The target is an RNase H type-1 domain-containing protein from Bacillales: MLEVYIDGASAGNPGPSGIGIFIKGEGHQLRFSEYIGIYDNHTTEFIALLRGLEEAQKLSKELISVRSDSQIVVAAVEKRYAKNPVFKELLDKALEIADTFDFFFIKWVPDSSNLTADQLARKAIIKQKDS

The starting design is a 75-residue minibinder: QSIRELLDRLKELIDELKELADDDDDEDAVEFLEYQLRKLRRNSRKKRRRAREKVKKKMRKMIKIIERMIREARQ

Structure prediction before any mutation:
């Protein structure tokens, strides 16, 4: 099983935004820290979902379990629905990837259980400021 | 192999993996697989033959995955 931890961070809402992705399982332990530009908090979380699934897709097709501390993202994935057009576009792309997996699950987790992805997301914003 | 036989095999394998579970990551994997088994059982009630054959294919994939997980857990 691949465990895919995702988190977004924004310095302002909207503001400079980064995503963190931590993938473990099946012999993998991978970290991604990516600056994504200027976004609001919720859009950043949906971008983290899409990027996390794109990276997971390169590694496995079997058991993919995504963990997010964003209740809006988790609810949207579970319902396969988002009213906001920006969220809908990102969600539809994410669901297209998720549908390629043999088995897919998304689980809400508290912030305290998502620290690695959070630190990766914040690191991306800091690196952008220092470059 | 019938849908009933595949479901019975999946339940047996998940129960075996549950007995081997040693930490929180193992328990999370069992919870995930139990969720997936409930979903497969529901989907196996579809009326169209083509849809039922797709579900059987997924059940056989899940069996192979859990058998590998059990082998790895026993090493």
């Amino acid at each position: 099983m691949l465990e895919v931890y995702i988190d977004g961070a924004s310095a302002g809402n909207p503001g400079p935004s980064g995503i963190g992705i931590f993938i473990k399982g099946e012999g993998h332990q991978l970290r991604f820290s990516e600056y994504i530009g200027i976004y609001d908090n919720h859009t950043t979380e949906f971008i983290a979902l899409l990027r996390g699934l794109e990276e997971a897709q390169k590694l496995s097709k079997e058991l993919i379990s995504v963990r997010s501390d964003s209740q809006i993202v988790v609810a949207a994935v579970e319902k396969r629905y988002a009213k906001n057009p920006v969220f809908k576009e990102l969600l539809d792309k994410a669901l297209e990837i998720a549908d390629t997996f043999d088995f897919f699950f998304i689980k809400w987790v508290p912030d305290s259980s998502n620290l690695t992805a959070d630190q990766l997301a914040r690191k991306a914003i800091i690196k952008q400021k220092d470059s | 192999q019938s849908i009933r036989e595949l479901l019975d095999r999946l339940k047996e394998l998940i129960d075996e993996l549950k007995e081997l579970a040693d930490d929180d990551d193992d328990e999370d994997a069992v919870e995930f697989l139990e969720y997936q088994l409930r979903k497969l059982r529901r989907n196996s009630r579809k009326k169209r033959r083509r849809a039922r054959e797709k579900v059987k294919k997924k059940m056989r994939k899940m069996i192979k995955i859990i058998e590998r997980m059990i082998r790895e857990a026993r090493q």

The target's site is a set of strands and loops, with hydrophobic Leu63, Phe103 and Phe105 bordered by acidic Glu3, Glu62 and Asp102 and basic Arg67 and Lys107. The binder meets it with its second and third helices. All structures and binding changes here are computed predictions, not measurements. Each mutant is built on and compared with the baseline, the best design so far.

Does swapping binder aspartate 26 to asparagine, lysine 58 to glutamine and arginine 68 to lysine leave binding unchanged?

Result: No, predicted binding goes up, and this mutant becomes the baseline. On the third helix, Lys68 keeps the salt bridge to target Glu62, while Gln58 eases away from target Phe103. Position 26 has no steady contact either way. These contacts do not explain the gain.

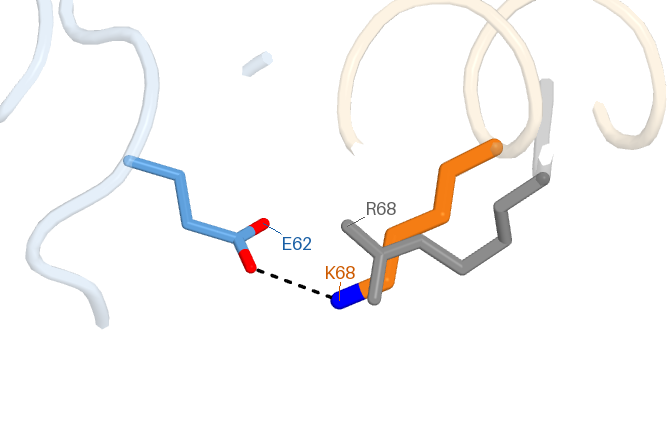
Arginine 68 (gray) to lysine (orange), with target Glu62 (blue). In every panel, a dashed line is a polar contact in that particular model; the description keeps to bonds found in a majority of the models.

What does swapping lysine 68 to serine and glutamate 72 to asparagine do to binding?

Result: It greatly weakens predicted binding. Short, neutral serine loses the salt bridge to target Glu62, a plausible cause. However, position 72 also stops grazing target Glu26, and binder Met69 leaves target Leu63.

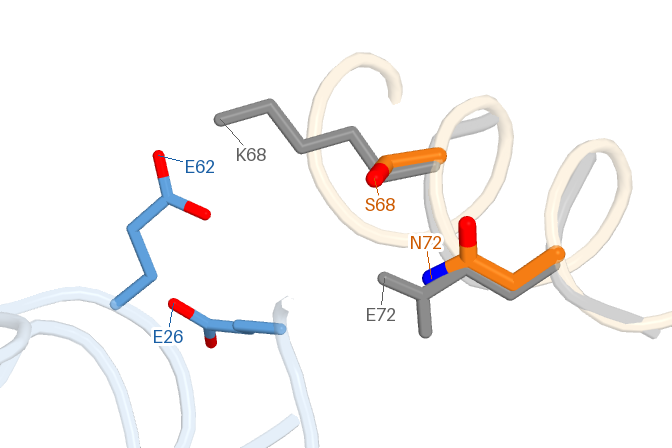
Lysine 68 to serine and glutamate 72 to asparagine, with target Glu26 and Glu62.

What's the verdict on phenylalanine 32 to leucine with methionine 69 to isoleucine?

Result: Unfavourable, with weaker modelled binding. From the second helix, Phe32 spans target Leu63, Phe103, Phe104 and Phe105, whereas the smaller leucine reaches only Phe105. Ile69 merely brushes target Leu63, where methionine rests. Both swaps probably thin the hydrophobic packing.

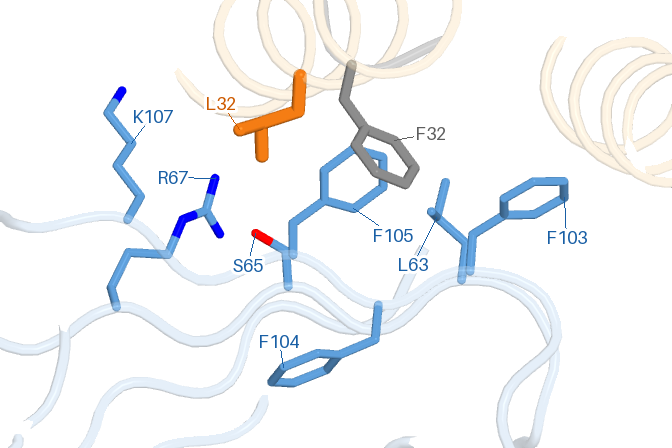
Phenylalanine 32 to leucine, with target residues including Leu63, Phe103, Phe104 and Phe105.

Suppose methionine 69 is swapped to asparagine and glutamate 72 to arginine. What happens to binding?

Result: It is predicted to weaken sharply, and the binder cannot be placed reliably. Polar asparagine may be a poor partner for target Leu63, but the new contacts are unknown.

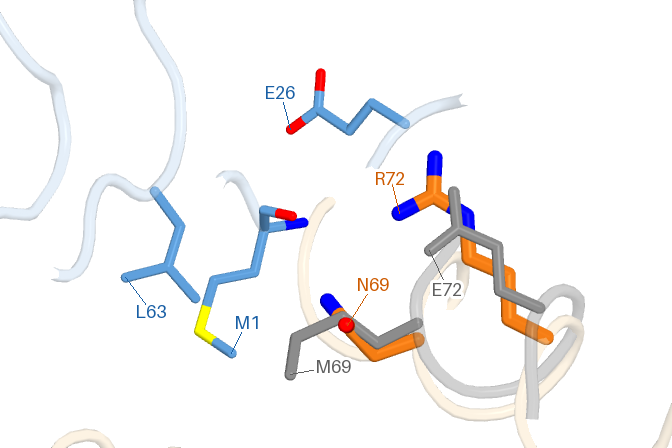
Methionine 69 to asparagine and glutamate 72 to arginine, with target Met1, Glu26 and Leu63.

A basic question: what does alanine 29 to isoleucine, with lysine 61 to leucine, do to affinity?

Result: It greatly reduces predicted affinity, leaving no trustworthy pose. In the baseline, Ala29 sits against target Met1 and Lys61 pairs with target Asp102. Isoleucine may crowd the first contact, and leucine cannot form the salt bridge.

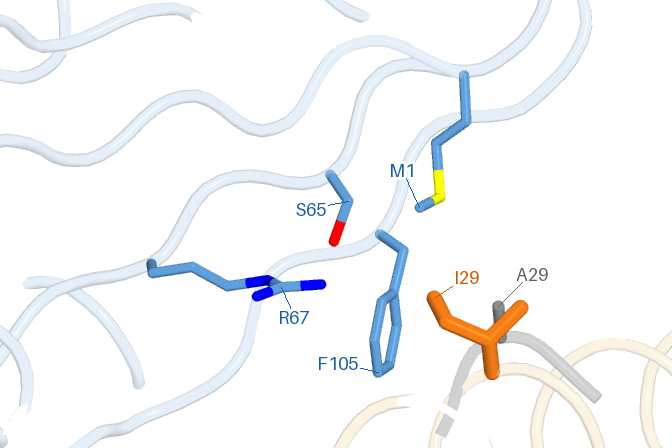
Alanine 29 to isoleucine, with target Met1, Ser65, Arg67 and Phe105.

Does swapping aspartate 25 to histidine and isoleucine 65 to phenylalanine leave binding unchanged?

Result: No, computed binding falls steeply, and the pose becomes uncertain. Baseline Asp25 bonds with target Tyr5, Arg67 and Lys107, while Ile65 nestles among target Glu62, Leu63 and Phe103. Either new ring may be too bulky.

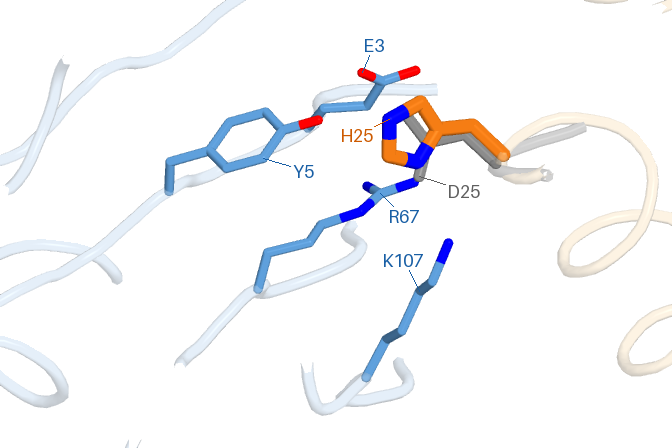
Aspartate 25 to histidine, laid onto the baseline's pose, with target Glu3, Tyr5, Arg67 and Lys107.

What does swapping aspartate 23 to threonine and aspartate 25 to serine do to binding?

Result: It greatly strengthens predicted binding, and both swaps enter the baseline. Despite its salt bridges, Asp25 lies near the like charge of target Glu3. Serine instead hydrogen-bonds to target Glu3 and Arg67, while binder Asp28 picks up target Arg67 and Phe105, and binder Met69 reaches target Met1. Relief of repulsion is a likely reason, although Thr23, in a loop without steady contacts, may contribute.

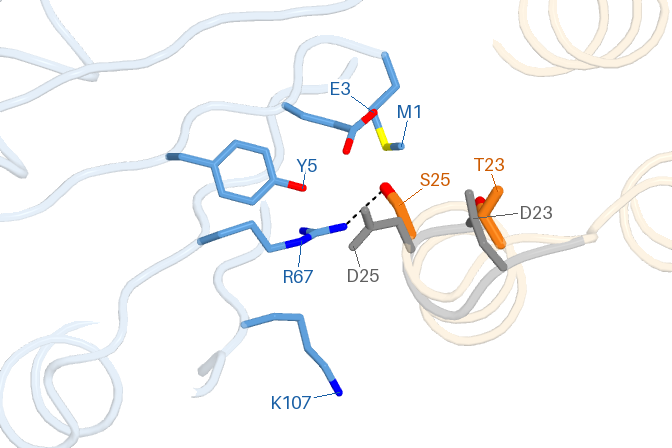
Aspartate 25 to serine and aspartate 23 to threonine, with target residues including Glu3 and Arg67.

What's the verdict on isoleucine 65 to valine with glutamate 72 to lysine?

Result: Unfavourable, with much weaker predicted binding. Valine, one carbon smaller, keeps target Leu63 and Phe103 but loses Glu62, and binder Gln36 and Met69 each lose a packing contact. The fit at 65 may be exacting, though the charge reversal at 72 could also matter.

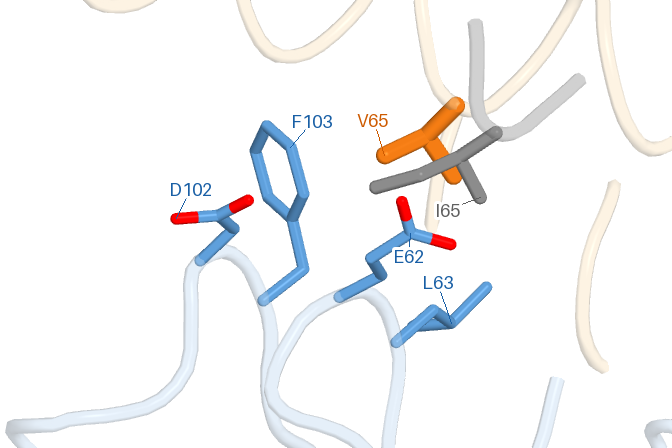
Isoleucine 65 to valine, with target Glu62, Leu63, Asp102 and Phe103.

Suppose alanine 29 is swapped to glutamine, lysine 68 to histidine and glutamate 72 to tyrosine. What happens?

Result: Binding is expected to weaken greatly, and no dependable pose emerges. Glutamine may be too large beside target Met1, and mostly neutral histidine is a poor substitute for lysine opposite target Glu62.

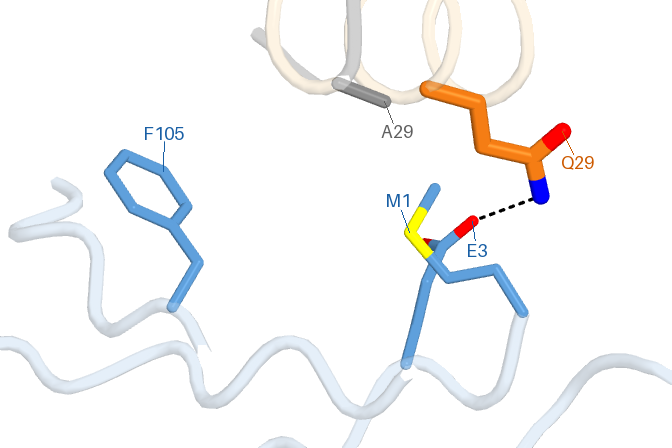
Alanine 29 to glutamine, with target Met1, Glu3 and Phe105.

What do aspartate 28 to glutamate, glutamine 58 to arginine and glutamate 72 to isoleucine do to affinity?

Result: They leave predicted affinity about the same, so the baseline stays. Glu28 keeps the salt bridge to target Arg67 but loses the one to Lys107, along with packing against Phe105. Binder Arg58 adds a hydrogen bond to the backbone of target Asp102, perhaps compensating.

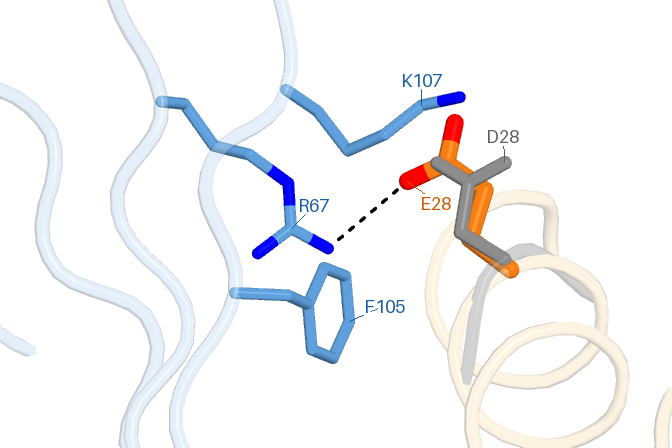
Aspartate 28 to glutamate, with target Arg67, Phe105 and Lys107.

Does swapping serine 25 to valine, aspartate 28 to glutamate and glutamine 36 to isoleucine leave binding unchanged?

Result: No, modelled binding drops sharply, and the binder shifts. Val25 loses serine's hydrogen bonds, and Glu28 leaves target Lys107 and lies near the like charge of target Glu3. Ile36 gains contact with target Phe105, apparently too little to make up for this.

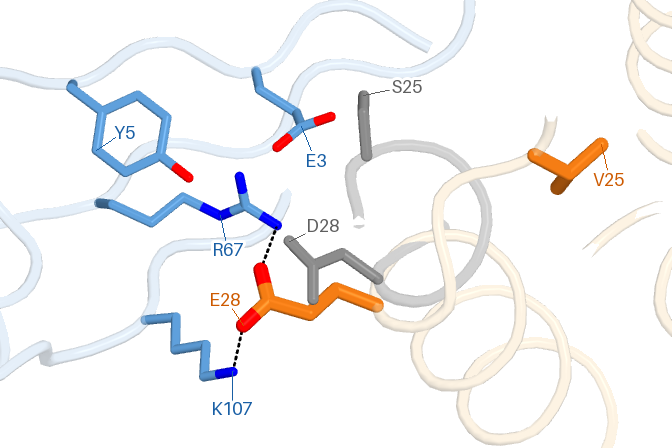
Aspartate 28 to glutamate and serine 25 to valine, with the old binder laid onto the new pose beside target Glu3, Tyr5, Arg67 and Lys107.

What does pairing aspartate 28 to glutamate with lysine 68 to arginine do to binding?

Result: It weakens predicted binding. Glu28 again gives up target Phe105 and the Lys107 salt bridge, suggesting that the longer acid fits less well. Arg68 still pairs with target Glu62, though it may share responsibility.

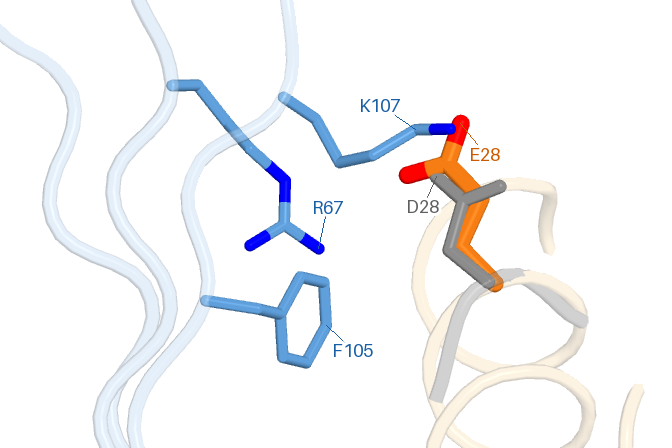
Aspartate 28 to glutamate, with target Arg67, Phe105 and Lys107.

What's the verdict on serine 25 to glycine, lysine 64 to arginine and glutamate 72 to glutamine?

Result: Unfavourable, with weaker computed binding. Glycine loses the hydrogen bonds to target Glu3 and Arg67, and its flexibility may loosen the second helix. The other two positions have little or no target contact.

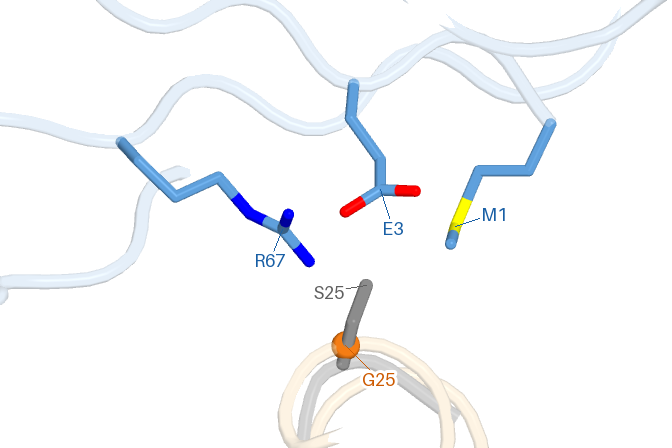
Serine 25 to glycine, with target Met1, Glu3 and Arg67.

Suppose serine 25 is swapped to alanine and arginine 71 to alanine. What happens?

Result: Binding is predicted to improve, making this mutant the baseline. Ala25 rests against target Glu3, so serine's hydrogen bonds appear dispensable. Position 71 has no steady contact before or after. Alanine favours helices, which may help at either position.

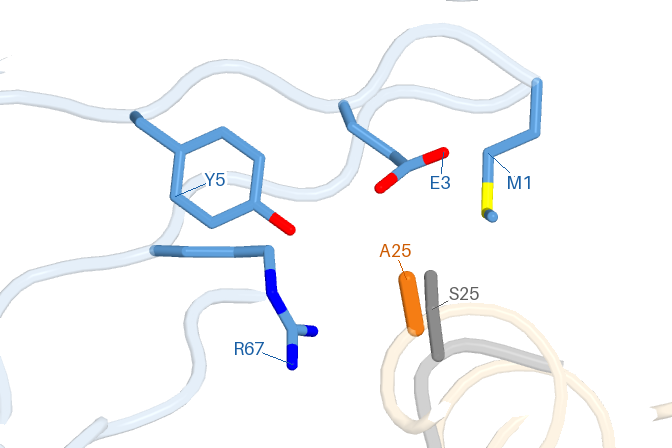
Serine 25 to alanine, with target Met1, Glu3, Tyr5 and Arg67.

What do leucine 33 to phenylalanine and methionine 69 to leucine do to affinity?

Result: They reduce predicted affinity. Phe33 gains target Leu63, but Leu69 only skims target Met1 and Leu63, both of which methionine packs against. Binder Phe32 and Gln36 also lose target Phe104 and Phe103, respectively. The added ring may disturb its neighbours, and leucine may lack methionine's reach.

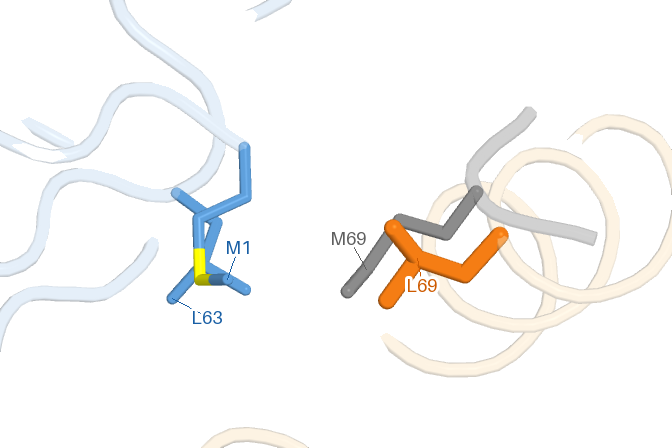
Methionine 69 to leucine, with target Met1 and Leu63.

Does swapping glutamate 19 to glycine and aspartate 24 to glutamate leave binding unchanged?

Result: Yes, predicted binding is essentially unchanged, and the baseline stays. Position 19, on the first helix, has no steady target contact, and Glu24 only grazes target Arg67 and Ser113.

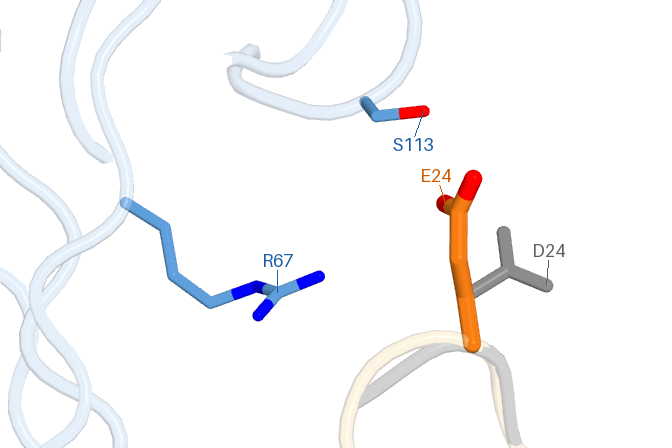
Aspartate 24 to glutamate, with target Arg67 and Ser113.

The best design overall carries Thr23, Ala25, Asn26, Gln58, Lys68 and Ala71. It has a confidently modelled interface and is predicted to bind far better than the start: QSIRELLDRLKELIDELKELADTDANEDAVEFLEYQLRKLRRNSRKKRRRAREKVKKQMRKMIKIIEKMIAEARQ

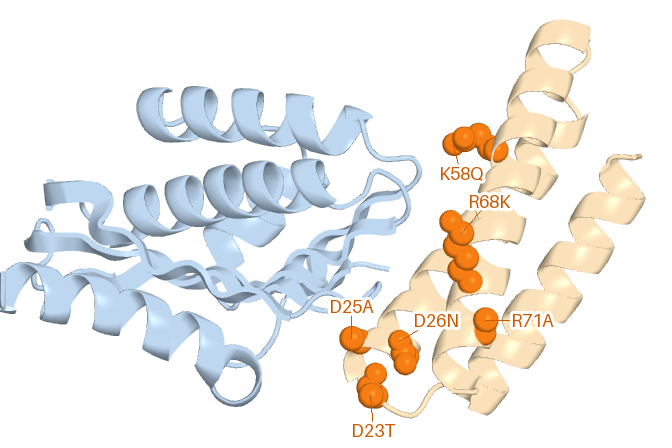
The final complex, with the target pale blue, the binder pale orange and side chains that differ from the start as orange spheres.

For this target, the predictions favour a closely fitted hydrophobic centre. Aromatic binder Phe32 covers target Leu63 and Phe103 through Phe105. Binder Gln36, Met62 and Ile65 gather on target Phe103, and the long, flexible binder Met69 reaches target Met1 and Leu63.

Around that centre they favour complementary charges: binder Asp28 with target Arg67 and Lys107, binder Glu31 with target Lys107, and binder Lys61 and Lys68 with target Asp102 and Glu62, respectively. They also favour small, neutral side chains near target Glu3 and Met1, with alanine or serine at binder position 25 and alanine at 29.

Since the swaps come in groups, what to avoid is inferred: negative charge, bulk or glycine at binder position 25, larger residues at 29, a smaller one at 32, resizing Ile65, replacing Met69, and giving up the surrounding salt bridges.